Interviewer: The target is an EfeO-type cupredoxin-like domain-containing protein from Azospirillum: MSAAASPTLAGDDPSFIIEFNDGTMSPQRLEVPADTRFELRLVNKGRTPAEFESLPLRKEKVLAPESESFMVIKGLDPGEYPFFDDFHPEAPPAVLVAK

The starting design is a 94-residue minibinder: EEYDLDDEEFDEDDYGVFRYNPNATRRLIRWQLNRSRRVLERAAREGVRLRRARRIYRELRRALQEEFDDYERYLRLIDEQNFLLNRFRRRRLQ

The two are predicted to dock like this:
Amino acid sequence: MSAAASPTLAGDDPSFIIEFNDGTMSPQRLEVPADTRFELRLVNKGRTPAEFESLPLRKEKVLAPESESFMVIKGLDPGEYPFFDDFHPEAPPAVLVAK
Amino acid sequence: EEYDLDDEEFDEDDYGVFRYNPNATRRLIRWQLNRSRRVLERAAREGVRLRRARRIYRELRRALQEEFDDYERYLRLIDEQNFLLNRFRRRRLQ
């Protein structure tokens, strides 16, 4: 369950989890379905703010410390969509892979 | 200069929070005010109007001076403000 966010198949959009912890993001590579509406669950386990930010997705969500949030993604062409935490810009970016 | 973001309108229903810590949320509002002020000052120097983002800034500042329990609303305002500010900030990187 930790590295690959398994979709929740019971009744709602597929859901995938990204965890933030004071400058780290997990998983570093997250596979999602292409051309499909899905939910990202954004869990900030840290004591400082975090942010999901992806330039090719044109999406951003700031995450309060110790919070669980979500963002709906309305279908992606197949491809790779890097994302980063703008509160920790020196950290390596991660990638969302739509297949 | 207005943002013409075809197909990129902010949809607040696409964002939300499941769980939050009120004290940590107040700390986030303080961080958001500091970060957003710098972008708003830059936009003002460049003559770019960010009316909605400025209005949100004032509302967030007021929230810290009052005792409100509706932190979810302020988290949504932060989401909208960042949408607006990032369209200003990131256009120059494309």
């Amino acid at each position: 369950m930790s590295a690959a966010a398994s979709p929740t198949l019971a009744g709602d959009d597929p859901s995938f989890i990204i965890e933030f912890n004071d400058g780290t993001m997990s998983p570093q590579r997250l596979e999602v379905p292409a051309d499909t509406r899905f939910e990202l669950r954004l869990v900030n386990k840290g004591r400082t703010p975090a942010e999901f930010e992806s330039l090719p997705l044109r999406k951003e969500k700031v995450l309060a410390p110790e919070s669980e949030s979500f963002m709906v993604i309305k279908g992606l062409d197949p491809g790779e969509y890097p994302f980063f935490d703008d509160f920790h810009p020196e950290a390596p970016p991660a990638v969302l892979v739509a297949k | 200069e207005e943002y013409d973001l075809d197909d990129e309108e902010f949809d607040e229903d696409d964002y939300g929070v499941f769980r939050y810590n009120p004290n940590a949320t107040r700390r986030l509002i303080r961080w958001q005010l500091n970060r957003s002020r710098r972008v708003l000052e830059r936009a003002a120097r460049e003559g770019v109007r960010l009316r909605r983002a400025r209005r949100i800034y004032r509302e967030l500042r007021r929230a810290l001076q009052e005792e409100f329990d509706d932190y979810e609303r302020y988290l949504r305002l932060i989401d909208e403000q960042n949408f607006l500010l990032n369209r200003f900030r990131r256009r120059r990187l494309q």

Where does it sit?

Designer: A binder strand pairs with the target's strand around E68 and F70. The binder's first helix covers target P49, V62 and F87, while its third meets charged target residues, including E53, R58 and E60. All structures and binding effects here are computed, not measured.

Interviewer: Each trial alters the reference, the best binder so far. What does I78→F do?

Designer: Binder I78, on the third helix, only grazes target V62. Computed binding goes down sharply. Phenylalanine does rest against V62, so the contacts don't explain the drop; the ring may be too bulky here.

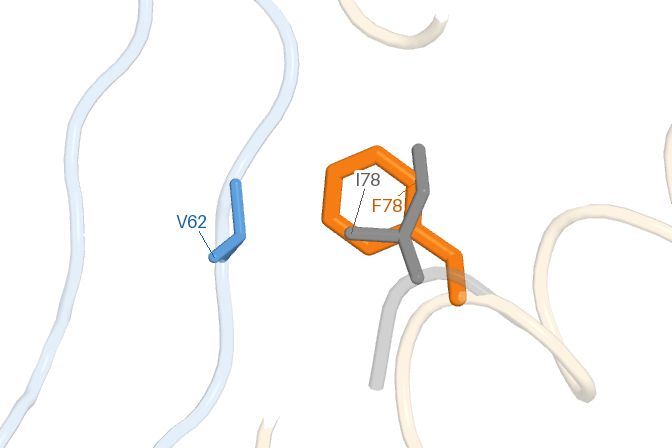
I78→F beside target V62, with the old side chain gray, the new one orange and target residues blue. Only one of the repeated predictions is pictured each time, with dashes for its possible hydrogen bonds; the discussion ignores those that don't recur across predictions.

Interviewer: And V17→A, in the binder's strand?

Designer: Valine lightly brushes target E68, S69 and F70. The variant underperforms in silico. Alanine keeps those faint contacts, so the cost may lie in its lower preference for strands.

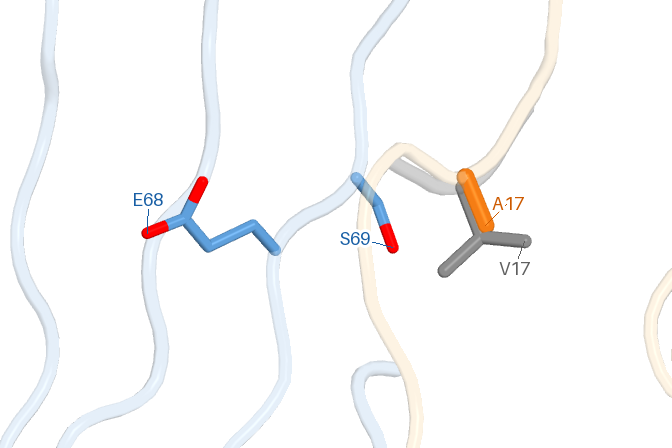
V17→A with target E68 and S69.

Interviewer: What about R35→K, on the first helix?

Designer: Arginine forms salt bridges with target E51 and D86 and leans on F87. The change is computed to be unfavorable. Lysine keeps both bridges but loses F87, suggesting that arginine's broad, flat end supplies useful packing as well as charge.

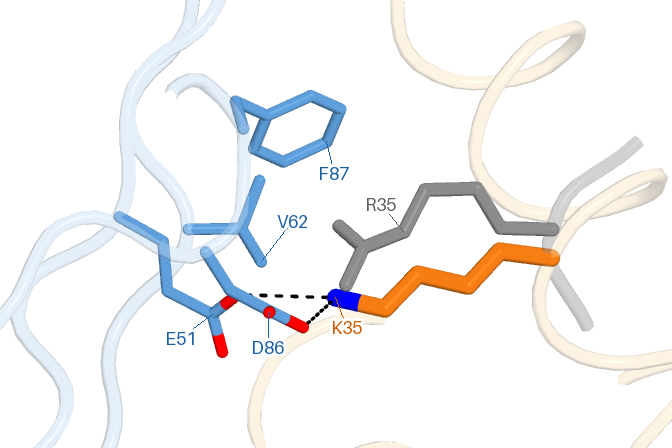
R35→K with target E51, D86 and F87.

Interviewer: How does D14→Y fare?

Designer: This loop aspartate lies against target V72, shares a backbone hydrogen bond with it, and pairs with K74's positive charge. The variant is expected to be a much weaker binder. Tyrosine keeps V72 and adds target F70, but the K74 salt bridge disappears, as does one between binder E8 and target R58. The extra packing apparently cannot replace them.

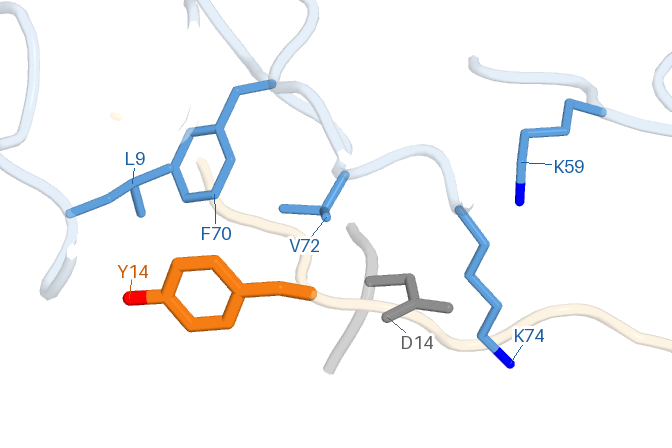
D14→Y with target K59, F70, V72 and K74.

Interviewer: And Y20→F?

Designer: This loop tyrosine skims target E66 and S67. Computed binding goes down. Phenylalanine skims the same residues, leaving no clear local explanation, although binder E8 and N86 lose polar links to target R58 and E53, respectively.

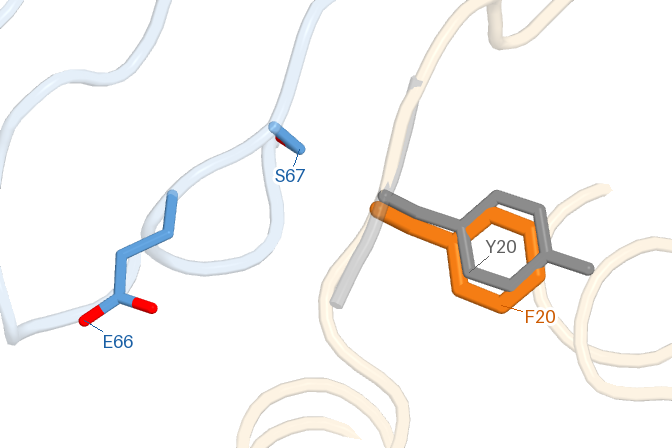
Y20→F with target E66 and S67.

Interviewer: What happens with G16→Y?

Designer: This strand glycine hydrogen-bonds to target F70, backbone to backbone. The variant underperforms badly in silico. It has no reliably predicted placement on the target, so its contacts are unknown. Plausibly, a large side chain obstructs the strand pairing.

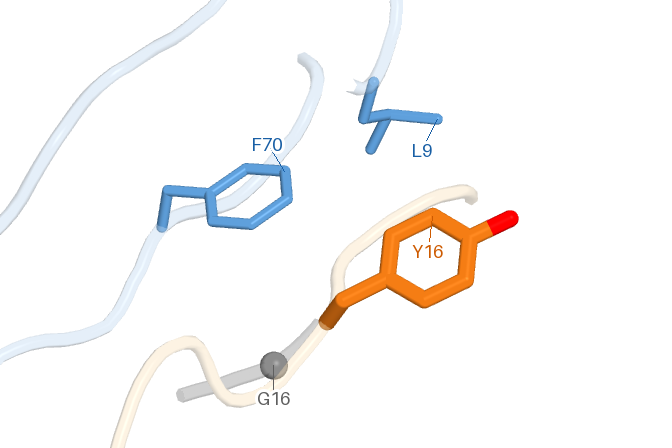
G16→Y with target L9 and F70.

Interviewer: Back on the first helix, what about L28→Y?

Designer: Leucine nestles against target P49, V62 and A64, a nonpolar patch. The change is computed to be unfavorable. Tyrosine additionally reaches target L63 and P65 and hydrogen-bonds to V62's backbone, but binder R35 loses its bridge to target D86. Accommodating the hydroxyl may disturb neighboring interactions.

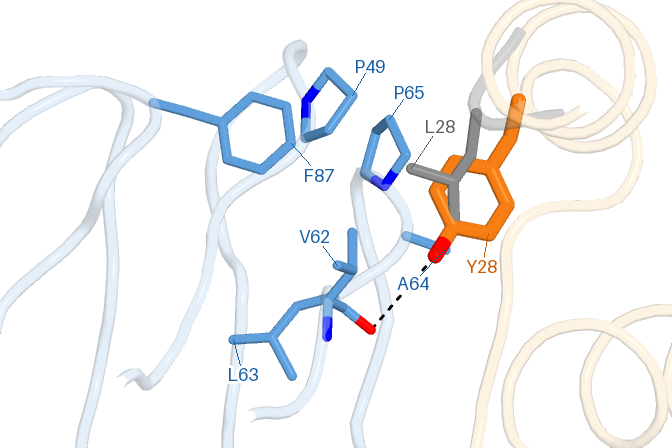
L28→Y with target P49, V62, L63, A64 and P65.

Interviewer: And L28→F?

Designer: Against leucine on that same patch, computed binding is about level, so leucine stays. Phenylalanine also reaches target L63 and P65, while some third-helix contacts disappear. A ring seems tolerable, which points to the hydroxyl as tyrosine's problem.

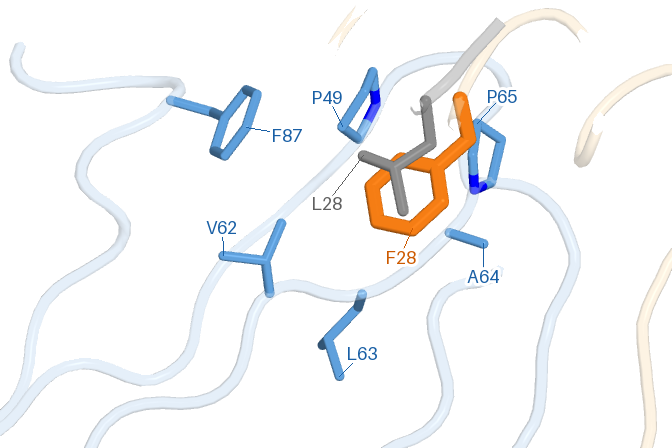
L28→F with target P49, V62, L63, A64 and P65.

Interviewer: What does F18→Y do in the strand?

Designer: Phenylalanine lies across target R41, E68, S69 and F70, with a backbone hydrogen bond to E68. Computed binding goes up, and this becomes the reference. Tyrosine retains most of that, while also touching and hydrogen-bonding to target E39. The likely benefit is a hydroxyl that finds a partner while the ring stays seated.

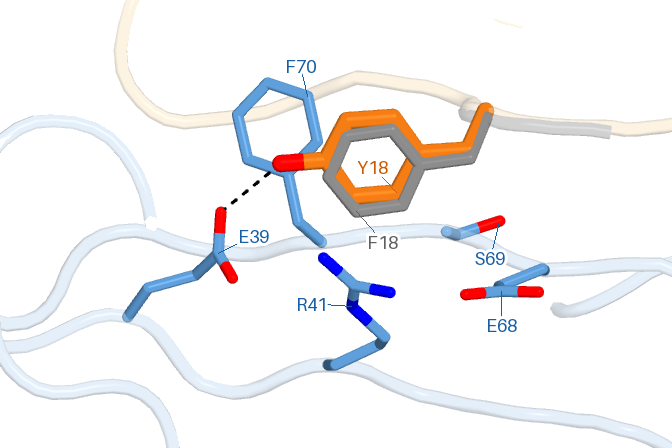
F18→Y with target E39, R41, E68 and F70.

Interviewer: With that carried forward, how about L28→S?

Designer: Leucine still covers target P49, V62 and A64. The variant is expected to be a far weaker binder. Serine reaches only A64, and is probably too small and polar to cover the patch.

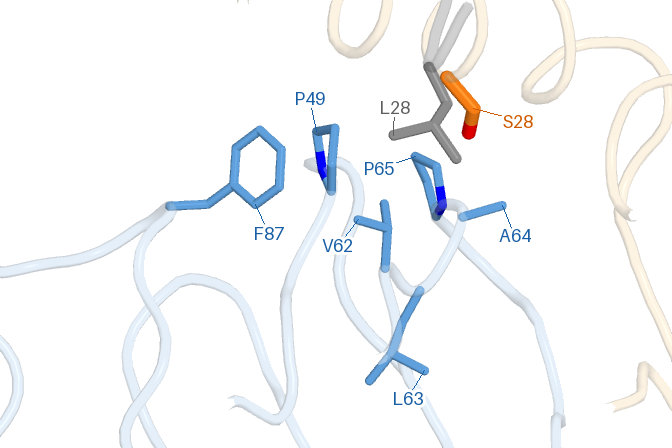
L28→S with target P49, V62 and A64.

Interviewer: And A24→G, on the same helix?

Designer: Alanine rests on target P65. The variant outperforms the reference in silico and replaces it. Glycine only brushes target A64 and P65; elsewhere, binder R90 gains a bridge to target E60 while other polar links vanish. Removing the methyl might let the helix settle differently, but the contacts give no clear cause.

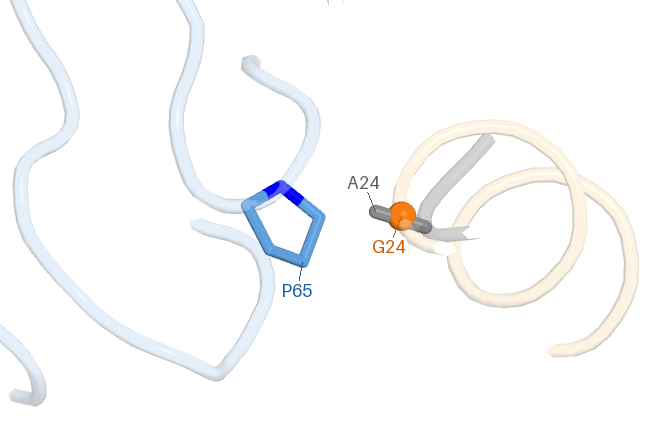
A24→G with target P65.

Interviewer: The reference now carries F18→Y/A24→G. What about Y18→G?

Designer: Tyrosine spans target E39, R41, E68 and F70. Computed binding goes down. Glycine hardly reaches E68 and S69, and the hydrogen bonds to E39 and E68's backbone are gone. The ring probably both covers the target and steadies the strand pairing.

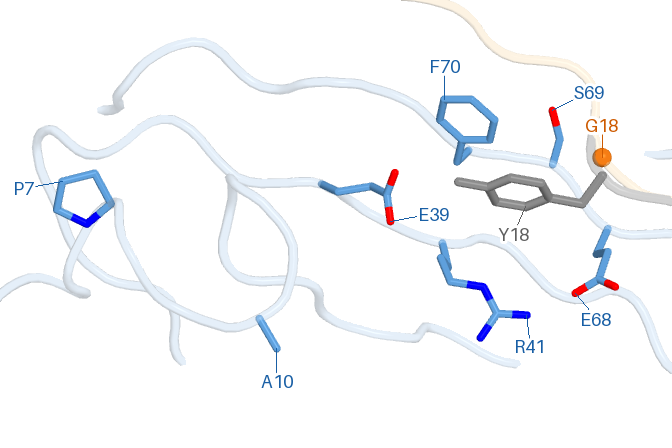
Y18→G with target E39, R41, E68 and F70.

Interviewer: How does L28→E fare?

Designer: It replaces the leucine on target P49, V62 and A64, and is computed to be strongly unfavorable. Glutamate loses P49, and binder R35 comes off target F87. Placing a charge against nonpolar surface likely adds a penalty for shedding water.

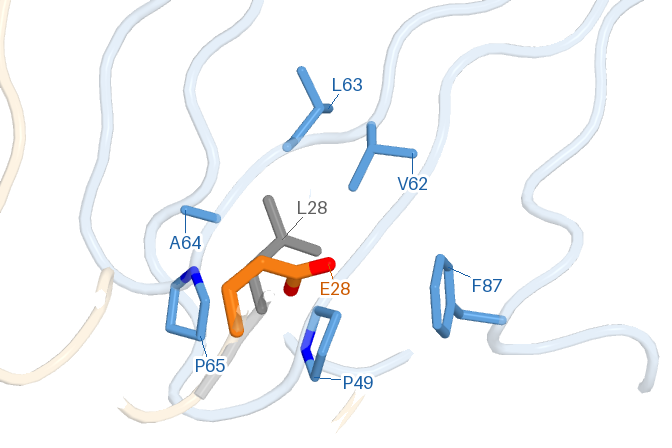
L28→E with target P49, V62, A64 and F87.

Interviewer: And V17→M?

Designer: Valine has only its glancing contacts with target E68, S69 and F70. Computed binding goes down steeply. Methionine presses on S69, but binder Y18 loses packing against target E39. Like alanine, methionine lacks valine's branch near the backbone, so both results fit a role in holding the strand's shape.

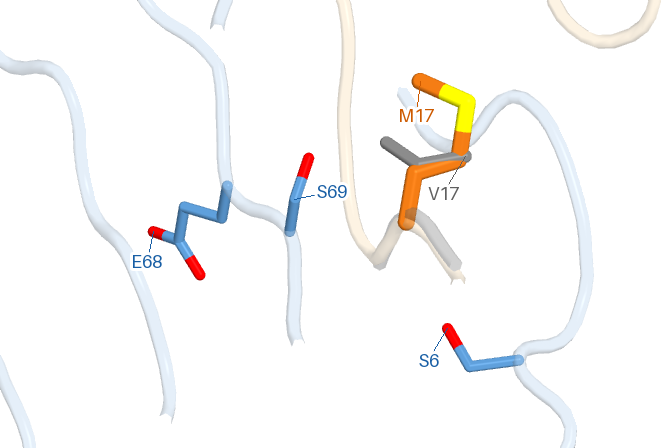
V17→M with target S6, E68 and S69.

Interviewer: What about N82→A, on the third helix?

Designer: Asparagine scarcely meets target E60 and V62. The variant is expected to be a stronger binder and becomes the reference. Alanine grazes those two and E51. Farther away, binder R27 gains packing on target P65 and a bridge to E66, while binder D11 loses its bridge to target K74. Alanine favors helices, so the benefit may be indirect.

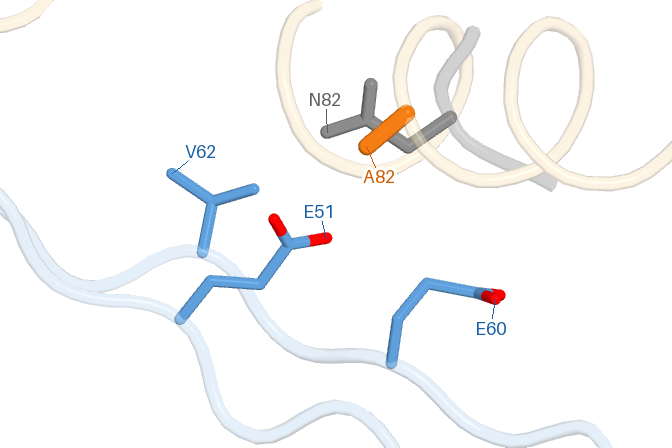
N82→A with target E51, E60 and V62.

Interviewer: And D11→L?

Designer: This loop aspartate now only skirts target K74. The variant underperforms in silico. Leucine finds no lasting target contact, and binder R27 loses its links to target R47 and E66. Aspartate may offer loose electrostatic attraction or simply suit the loop better.

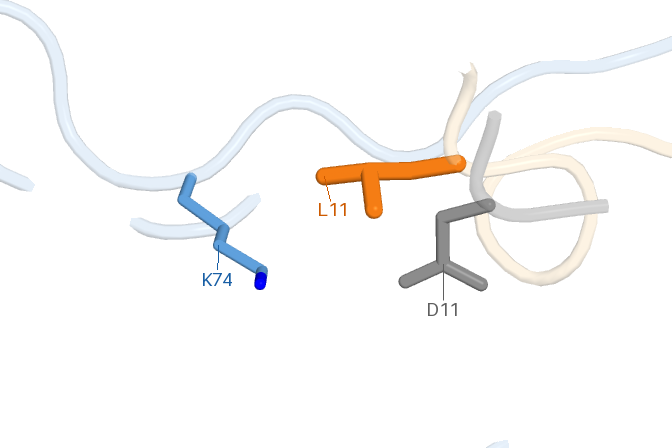
D11→L with target K74.

Interviewer: Which design comes out best overall?

Designer: The one carrying F18→Y/A24→G/N82→A, expected to be a much stronger binder than the start: EEYDLDDEEFDEDDYGVYRYNPNGTRRLIRWQLNRSRRVLERAAREGVRLRRARRIYRELRRALQEEFDDYERYLRLIDEQAFLLNRFRRRRLQ

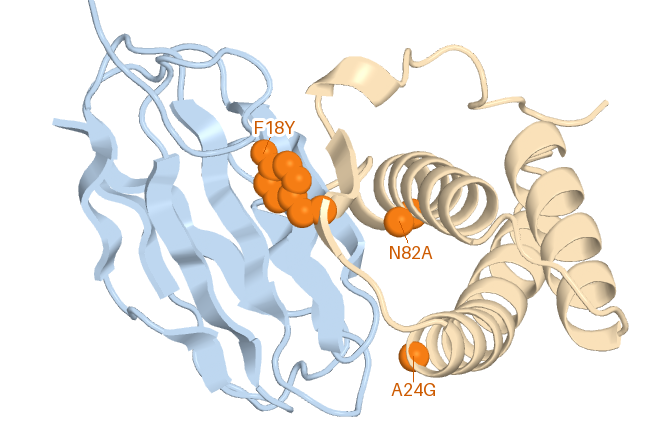
The final complex, with the target pale blue, the binder pale orange and side chains that differ from the start as orange spheres.

Interviewer: So what does this target want from a binder?

Designer: The predictions favor a strand paired with the target's backbone from E68 to V72. On the binder, that means glycine at 16, strand-friendly valine at 17, and tyrosine at 18 to reach target E39. The target's nonpolar patch around V62 calls for leucine or phenylalanine at binder position 28.

Around these, the predictions favor binder D14 facing target K74, and binder R35 joining target E51, D86 and F87. Binder N86, R87 and R90 also meet the target's charged surface, though no trial changes them. Small residues suit lightly touching helix positions, with glycine at 24 and alanine at 82.

They argue against large rings at binder positions 14, 16 and 78, polar or charged groups at 28, and stripping the polar groups from 11 or 20. More contacts alone do not mean better computed binding, and a residue that hardly meets the target can still matter.